Student: What is the target, and where does the binder sit?

Tutor: It is a DUF2783 domain-containing protein. The binder, a nanobody, sits against a helical surface and neighboring loops, including a long stretch near the target's C-terminus. All structures and outcomes here are computed, not measured.

Student: The target sequence is: MTLNTQPNLARPDDFYEALIDMHRDLDDAQSQSANAQLILLLANHIGDHATLLEAIRYAREGVIDMPARNGEARPLAA

The starting nanobody is: QVQLVESGGGLVQAGGSLRLSCGASGTTSSFSLMGWYRQASGKQRELVASIFSSGRTDYADSVKGRFTISRDNAKNTVYLQMNSLKPEDTAVYYCKAVEFEIMVRYDYWGQGTQVTVSS

Modelled complex:
Amino acid sequence: MTLNTQPNLARPDDFYEALIDMHRDLDDAQSQSANAQLILLLANHIGDHATLLEAIRYAREGVIDMPARNGEARPLAA
Amino acid sequence: QVQLVESGGGLVQAGGSLRLSCGASGTTSSFSLMGWYRQASGKQRELVASIFSSGRTDYADSVKGRFTISRDNAKNTVYLQMNSLKPEDTAVYYCKAVEFEIMVRYDYWGQGTQVTVSS
Repeated sequence: MTLNTQPNLARPDDFYEALIDMHRDLDDAQSQSANAQLILLLANHIGDHATLLEAIRYAREGVIDMPARNGEARPLAA
Repeated sequence: QVQLVESGGGLVQAGGSLRLSCGASGTTSSFSLMGWYRQASGKQRELVASIFSSGRTDYADSVKGRFTISRDNAKNTVYLQMNSLKPEDTAVYYCKAVEFEIMVRYDYWGQGTQVTVSS
């Protein structure tokens, strides 16, 4: 299994809506915990060690190399 | 670059109506969420109404039954129909849009439009 960095969600709009809803009425600490729990559940489902390490690398480099935009960029679902 | 441009604000008598519009330019992407926030002088910015690309809506309790949010996904435009306006609705109204890429969420804000409701 190799990391897929191209669009792959079957129902992206529905999934993004669910992510926004996950944070509803949560404070900042609860939101960070929800994000961490979701990451660990999804990582456990993927399972493949090499793929997971590549995803960690992309996430770290993505924050460091964030492209310039006029919008406020936020980590996924924060 | 993405720009959100609000229009439709102004001065209106209590009991009157206004329709706000917000158009997005500089992108071909659809927005997962669009909405309206307002900030009265000396107060924190608060959510008024939001609408998902699915069409699902949320409203602040203070505006339910009086305000209606809608969107035109093809035009990347969101609307707020404000009926039965009250002096406490006086505020600067801001458009917000949320876009997701594979790894990043972007939140965009408009410059705001003044709504003043006179008694």

Numbering runs sequentially along each chain, with no antibody scheme. What does the binder substitution F52L do?

Tutor: F52, in CDR2, rests against the target's E17 and I20. With leucine, predicted affinity is lower. No reliable pose emerges, so new contacts are unknown, but the smaller side chain may cover that helix less well.

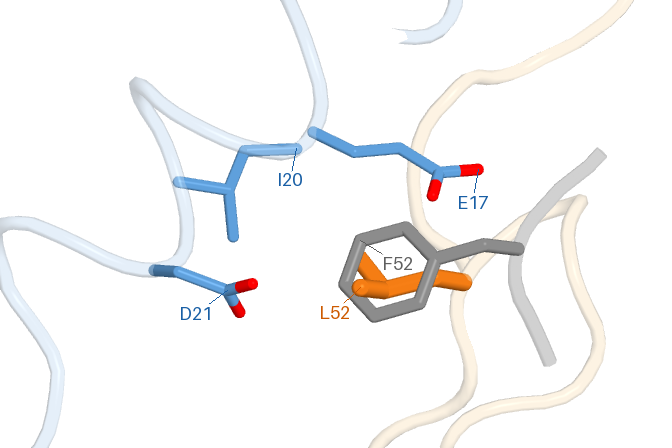
F52L beside target E17, I20 and D21, with the old side chain gray, the new one orange and target residues blue. Only one of the repeated predictions is pictured each time, with dashes for its possible hydrogen bonds; some don't hold up in repeat predictions, and the text doesn't count them.

Student: What about D58N with R105S?

Tutor: D58 in CDR2 forms a salt bridge with target R24, and R105 in CDR3 pairs backbone to backbone with target R74. This candidate ranks far lower. Its placement is uncertain, and neither substitution can be singled out.

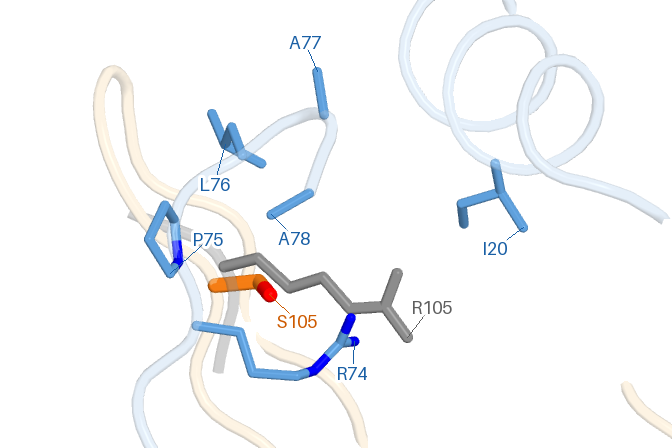
R105S near target R74, P75 and L76.

Student: And S53R, E99D and Y106L together?

Tutor: S53 grazes target D13, E99 makes a salt bridge with target R69, and Y106 lies against target R69 and A73. The combination is computed to be unfavorable, with no dependable structure to explain why.

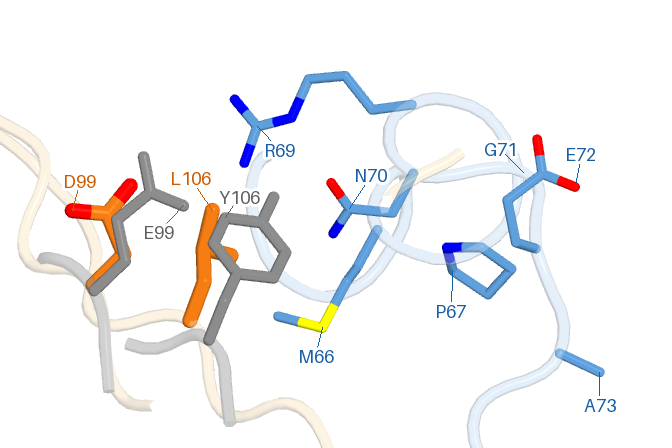
Y106L and E99D around target R69 and A73.

Student: How do F52H, F100Y and R105M fare?

Tutor: F52 covers target E17 and I20, F100 nestles among target Y16, I20 and L76, and R105 holds the backbone of target R74. Predicted affinity is much lower. Adding polarity to two hydrophobic contacts could be costly, though the geometry is unresolved.

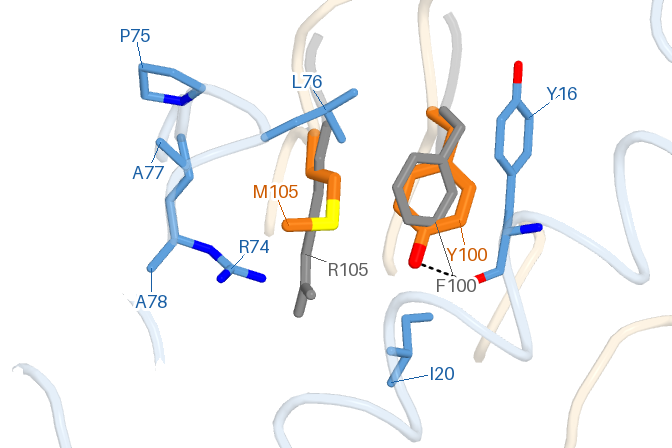
R105M and F100Y with target Y16, I20, R74 and L76.

Student: What happens with S32L, R56E and D107N?

Tutor: S32 brushes target Y16, R56 forms salt bridges with target E17 and D21, and D107 shares a backbone hydrogen bond with target E72. The set is expected to reduce affinity sharply. No pose is trustworthy, but I suspect repulsion between the new glutamate and the acidic helix contributes.

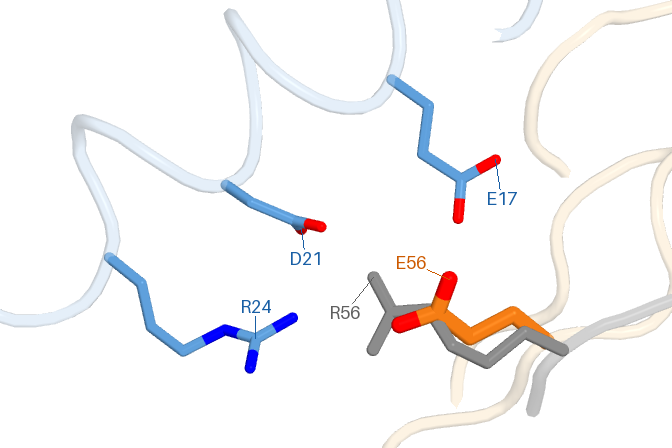
R56E beside target E17, D21 and R24.

Student: What of E101L, R105Q and Y106F?

Tutor: E101 pairs its charge with target R69, R105 bonds to the backbone of target R74, and Y106 touches target R69 and A73. The candidate ranks lower and has no clear placement. Leucine cannot form a salt bridge, which may be part of the cost.

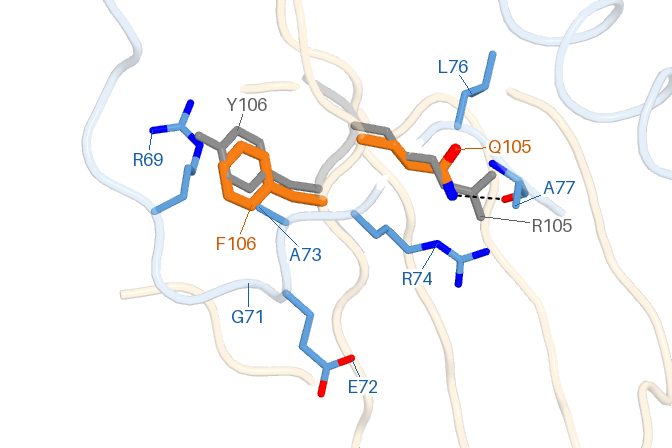
Y106F and R105Q near target R69, A73 and R74.

Student: And L33T, F52V and S54W?

Tutor: L33 in CDR1 and F52 both contact target I20, while F52 touches target E17 and S54 hydrogen-bonds to it. This is computed to be strongly unfavorable. Without a settled pose, I can only suggest thinner hydrophobic packing and crowding by tryptophan.

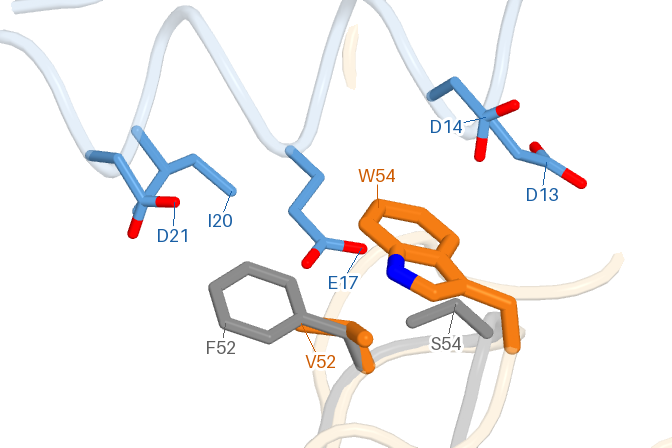
F52V and S54W, laid onto the earlier design's pose, near target D13, E17 and I20.

Student: What does S53H do?

Tutor: S53, in CDR2, only skims target D13. Histidine is expected to enhance affinity, and this candidate replaces the start as the best design so far. H53 presses against D13 and hydrogen-bonds to it, while binder R105 gains contact with target R74. The longer polar side chain probably spans a gap that serine leaves open.

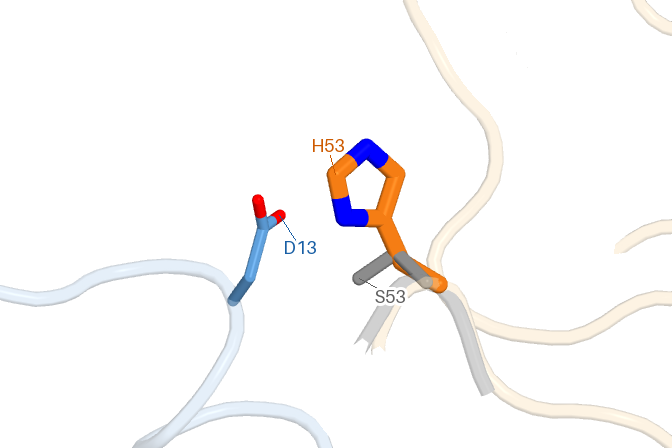
S53H beside target D13.

Student: With H53 carried forward, what about D58S and Y106R?

Tutor: D58 pairs with target R24, and Y106 leans on target R69 and A73. Predicted affinity is lower than for the best design so far. S58 has no stable partner, and R106 still touches R69 but brings positive charge close to it. Repulsion, the missing salt bridge or both may be responsible.

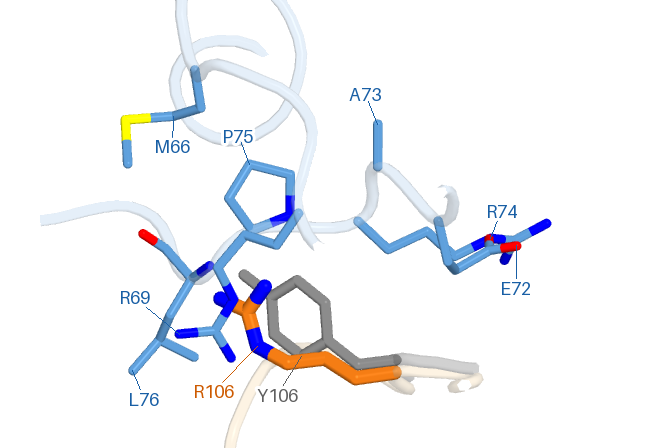
Y106R near target R69, E72 and A73.

Student: How does D107E fare?

Tutor: In this design, D107 bonds to the backbone of target E72 and lies against target R74, forming a salt bridge. Glutamate ranks lower and yields no reliable pose. The charge is unchanged, and the contacts offer no explanation.

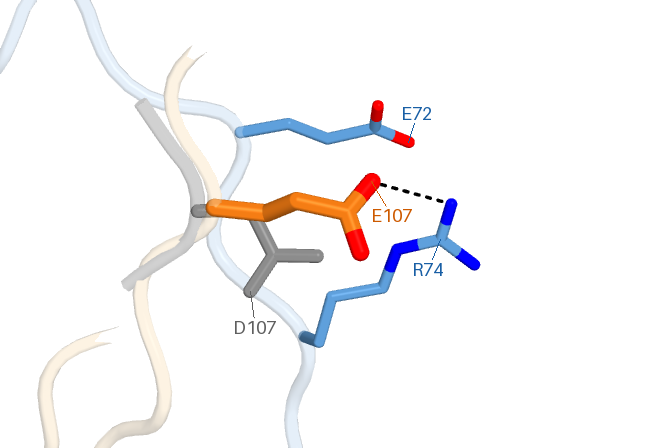
D107E with target E72 and R74.

Student: What about D58N, V104F and Y106W?

Tutor: D58 has its salt bridge to target R24, V104 touches target A73, and Y106 touches target R69 and A73. The combination is computed to be favorable and becomes the best design so far. N58 makes no lasting contact, but F104 reaches target G62, M66 and P67, and W106 spreads across target M66, P67, R69, G71, E72 and A73. The larger rings plausibly bury enough loop surface to outweigh the lost salt bridge, although their individual contributions are unknown.

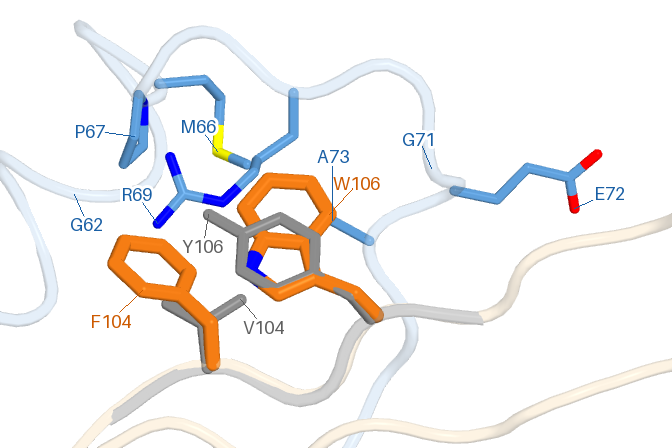
Y106W and V104F with target G62, M66, P67, R69 and A73.

Student: From there, what do E101D, W106Y and D107V do?

Tutor: E101 pairs with target R69, W106 covers the surrounding loop, and D107 engages target E72 and R74. Predicted affinity is far lower. D101 scarcely reaches target Y16 and R69, Y106 covers only target R69 and A73, and V107 keeps its backbone bond and packing without the salt bridge. Binder Q1 also loses its hydrogen bond to target N70, and binder R105 its packing with R74. The hold on the loop seems to loosen in several places.

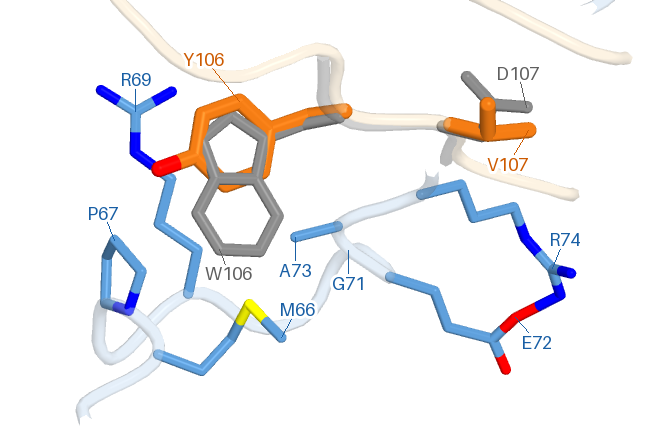
W106Y and D107V near target M66, P67, R69, E72 and R74.

Student: And F52P?

Tutor: F52 still sits on target E17 and I20. Proline is expected to reduce affinity greatly. It touches E17 but not I20, and binder H53 loses its hydrogen bond to target D13. As with leucine, the ring's coverage is probably missed, and proline may also distort CDR2.

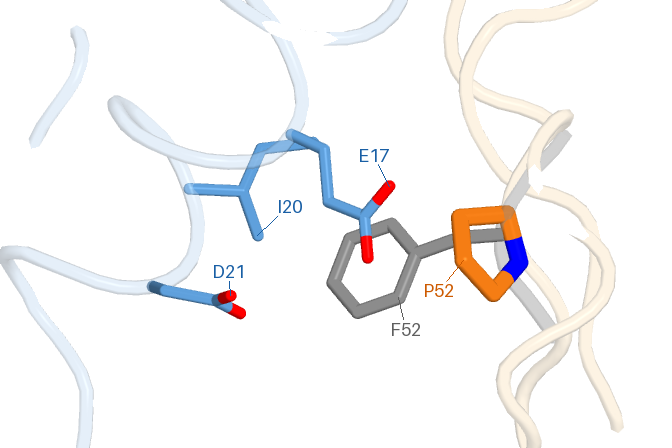
F52P beside target E17, I20 and D21.

Student: What comes of H53S with E101L?

Tutor: H53 hydrogen-bonds to target D13, and E101 pairs with target R69. The candidate ranks much lower and cannot be placed with confidence. It likely gives up polar anchors on both the helix and the loop.

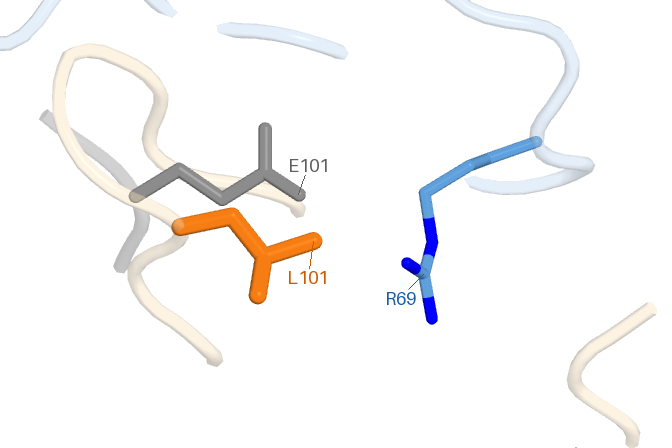
E101L beside target R69.

Student: How about D107G?

Tutor: D107 holds the backbone of target E72 and the side chain of target R74. Glycine is computed to be unfavorable. The backbone bond survives, but the salt bridge and packing with R74 disappear, as does binder R105's packing there. A side chain at this position apparently helps hold R74.

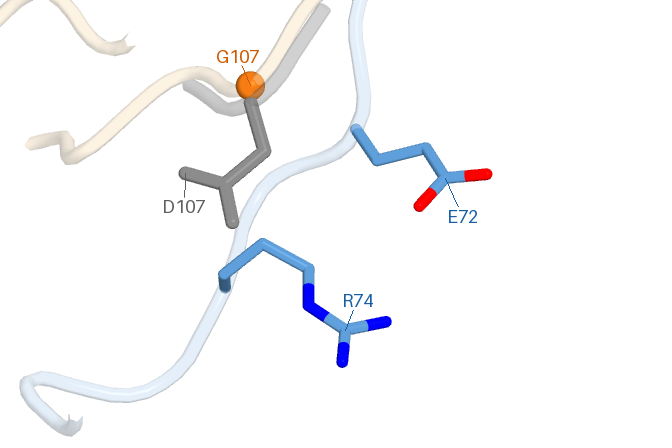
D107G with target E72 and R74.

Student: What does R105T do?

Tutor: R105 rests against target R74 and bonds to its backbone. With threonine, predicted affinity is much lower. Only the backbone bond remains, and binder I102 loses contact with target T5. A short, branched side chain may lack the necessary reach, though that hardly explains so large a drop.

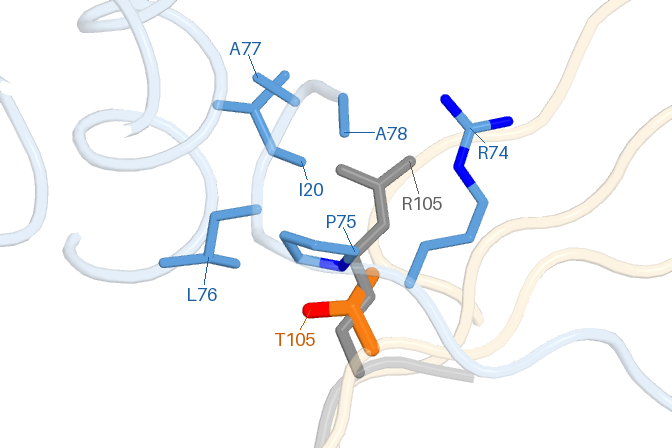
R105T near target R74, P75 and L76.

Student: And S32G, S54G and Y108F?

Tutor: S32 lightly touches target Y16, S54 hydrogen-bonds to target E17, and Y108 lies along target N70 and G71. Together they are computed to be highly unfavorable. There is no convincing pose, so lost hydroxyl groups and more flexible loops are only possible causes.

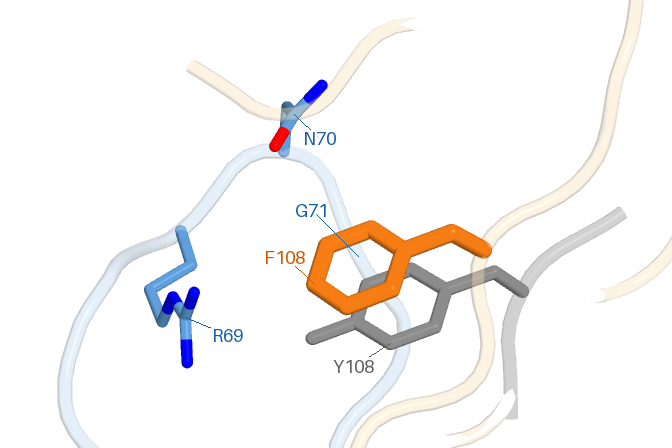
Y108F beside target R69, N70 and G71.

Student: What about R105K with D107E?

Tutor: R105 has its backbone bond and packing with target R74, while D107 forms a salt bridge to that arginine and a backbone bond to target E72. The pair ranks higher and becomes the best design so far. Both backbone bonds persist, and K105 now hydrogen-bonds to the backbone of target P75 and packs against target L76 instead of R74. E107 touches R74 without the salt bridge and sits near the like charge of E72, while binder I102 loses target T5 and Q6.

Lysine's new contacts may outweigh those costs. D107E alone ranks lower, but on an earlier design, so the credit cannot be cleanly assigned.

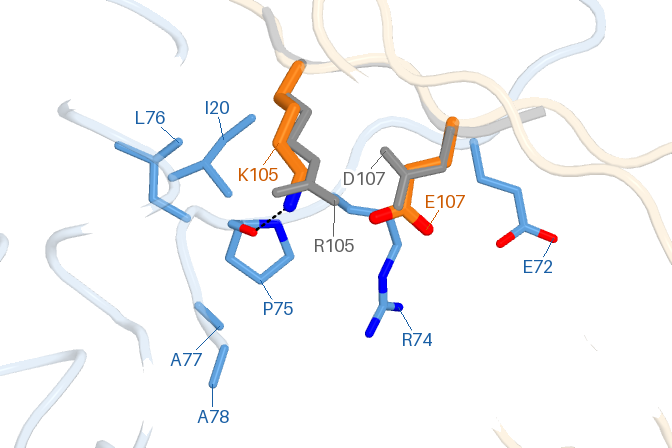
R105K and D107E with target E72, R74, P75 and L76.

Student: Which design is best overall?

Tutor: The one carrying S53H, D58N, V104F, R105K, Y106W and D107E. It ranks far higher than the start, with moderate confidence in its predicted interface. Its sequence is: QVQLVESGGGLVQAGGSLRLSCGASGTTSSFSLMGWYRQASGKQRELVASIFHSGRTNYADSVKGRFTISRDNAKNTVYLQMNSLKPEDTAVYYCKAVEFEIMFKWEYWGQGTQVTVSS

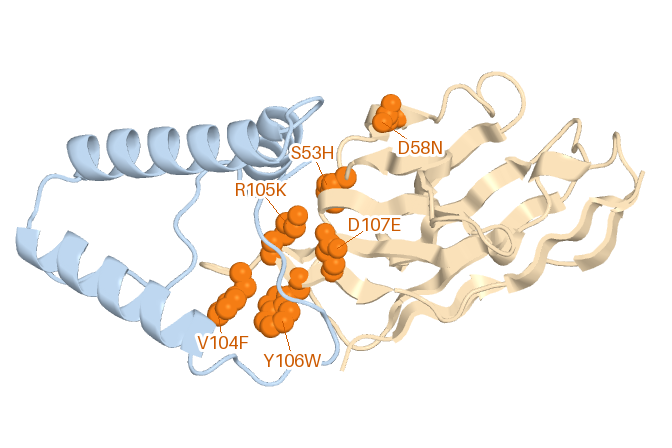
The whole final complex, with the target pale blue, the binder pale orange and side chains that differ from the start as orange spheres.

Student: So what does this target want from a binder?

Tutor: On the helix, the predictions favor hydrophobic cover for target I20, supplied by binder L33, F52 and F100. Around it, the acidic residues suit polar or positive partners: binder H53 for target D13, binder S54 for target E17, and binder R56 for target E17 and D21.

Along the C-terminal loop, they favor large aromatics in CDR3, F104 and W106 together, with glutamate at binder 101 to reach target R69. Binder positions 105 and 107 pair with the backbone of target R74 and E72, yet their side chains matter too, and lysine with glutamate ranks best among the pairs tried. The salt bridge from binder 58 appears dispensable alongside the larger rings.

The predictions argue against replacing binder F52, shortening 105 to threonine or stripping 107 to glycine. More tentatively, since these come only in combinations, they discourage negative charge at binder 56, positive charge at 106, and a shorter or uncharged side chain at 101.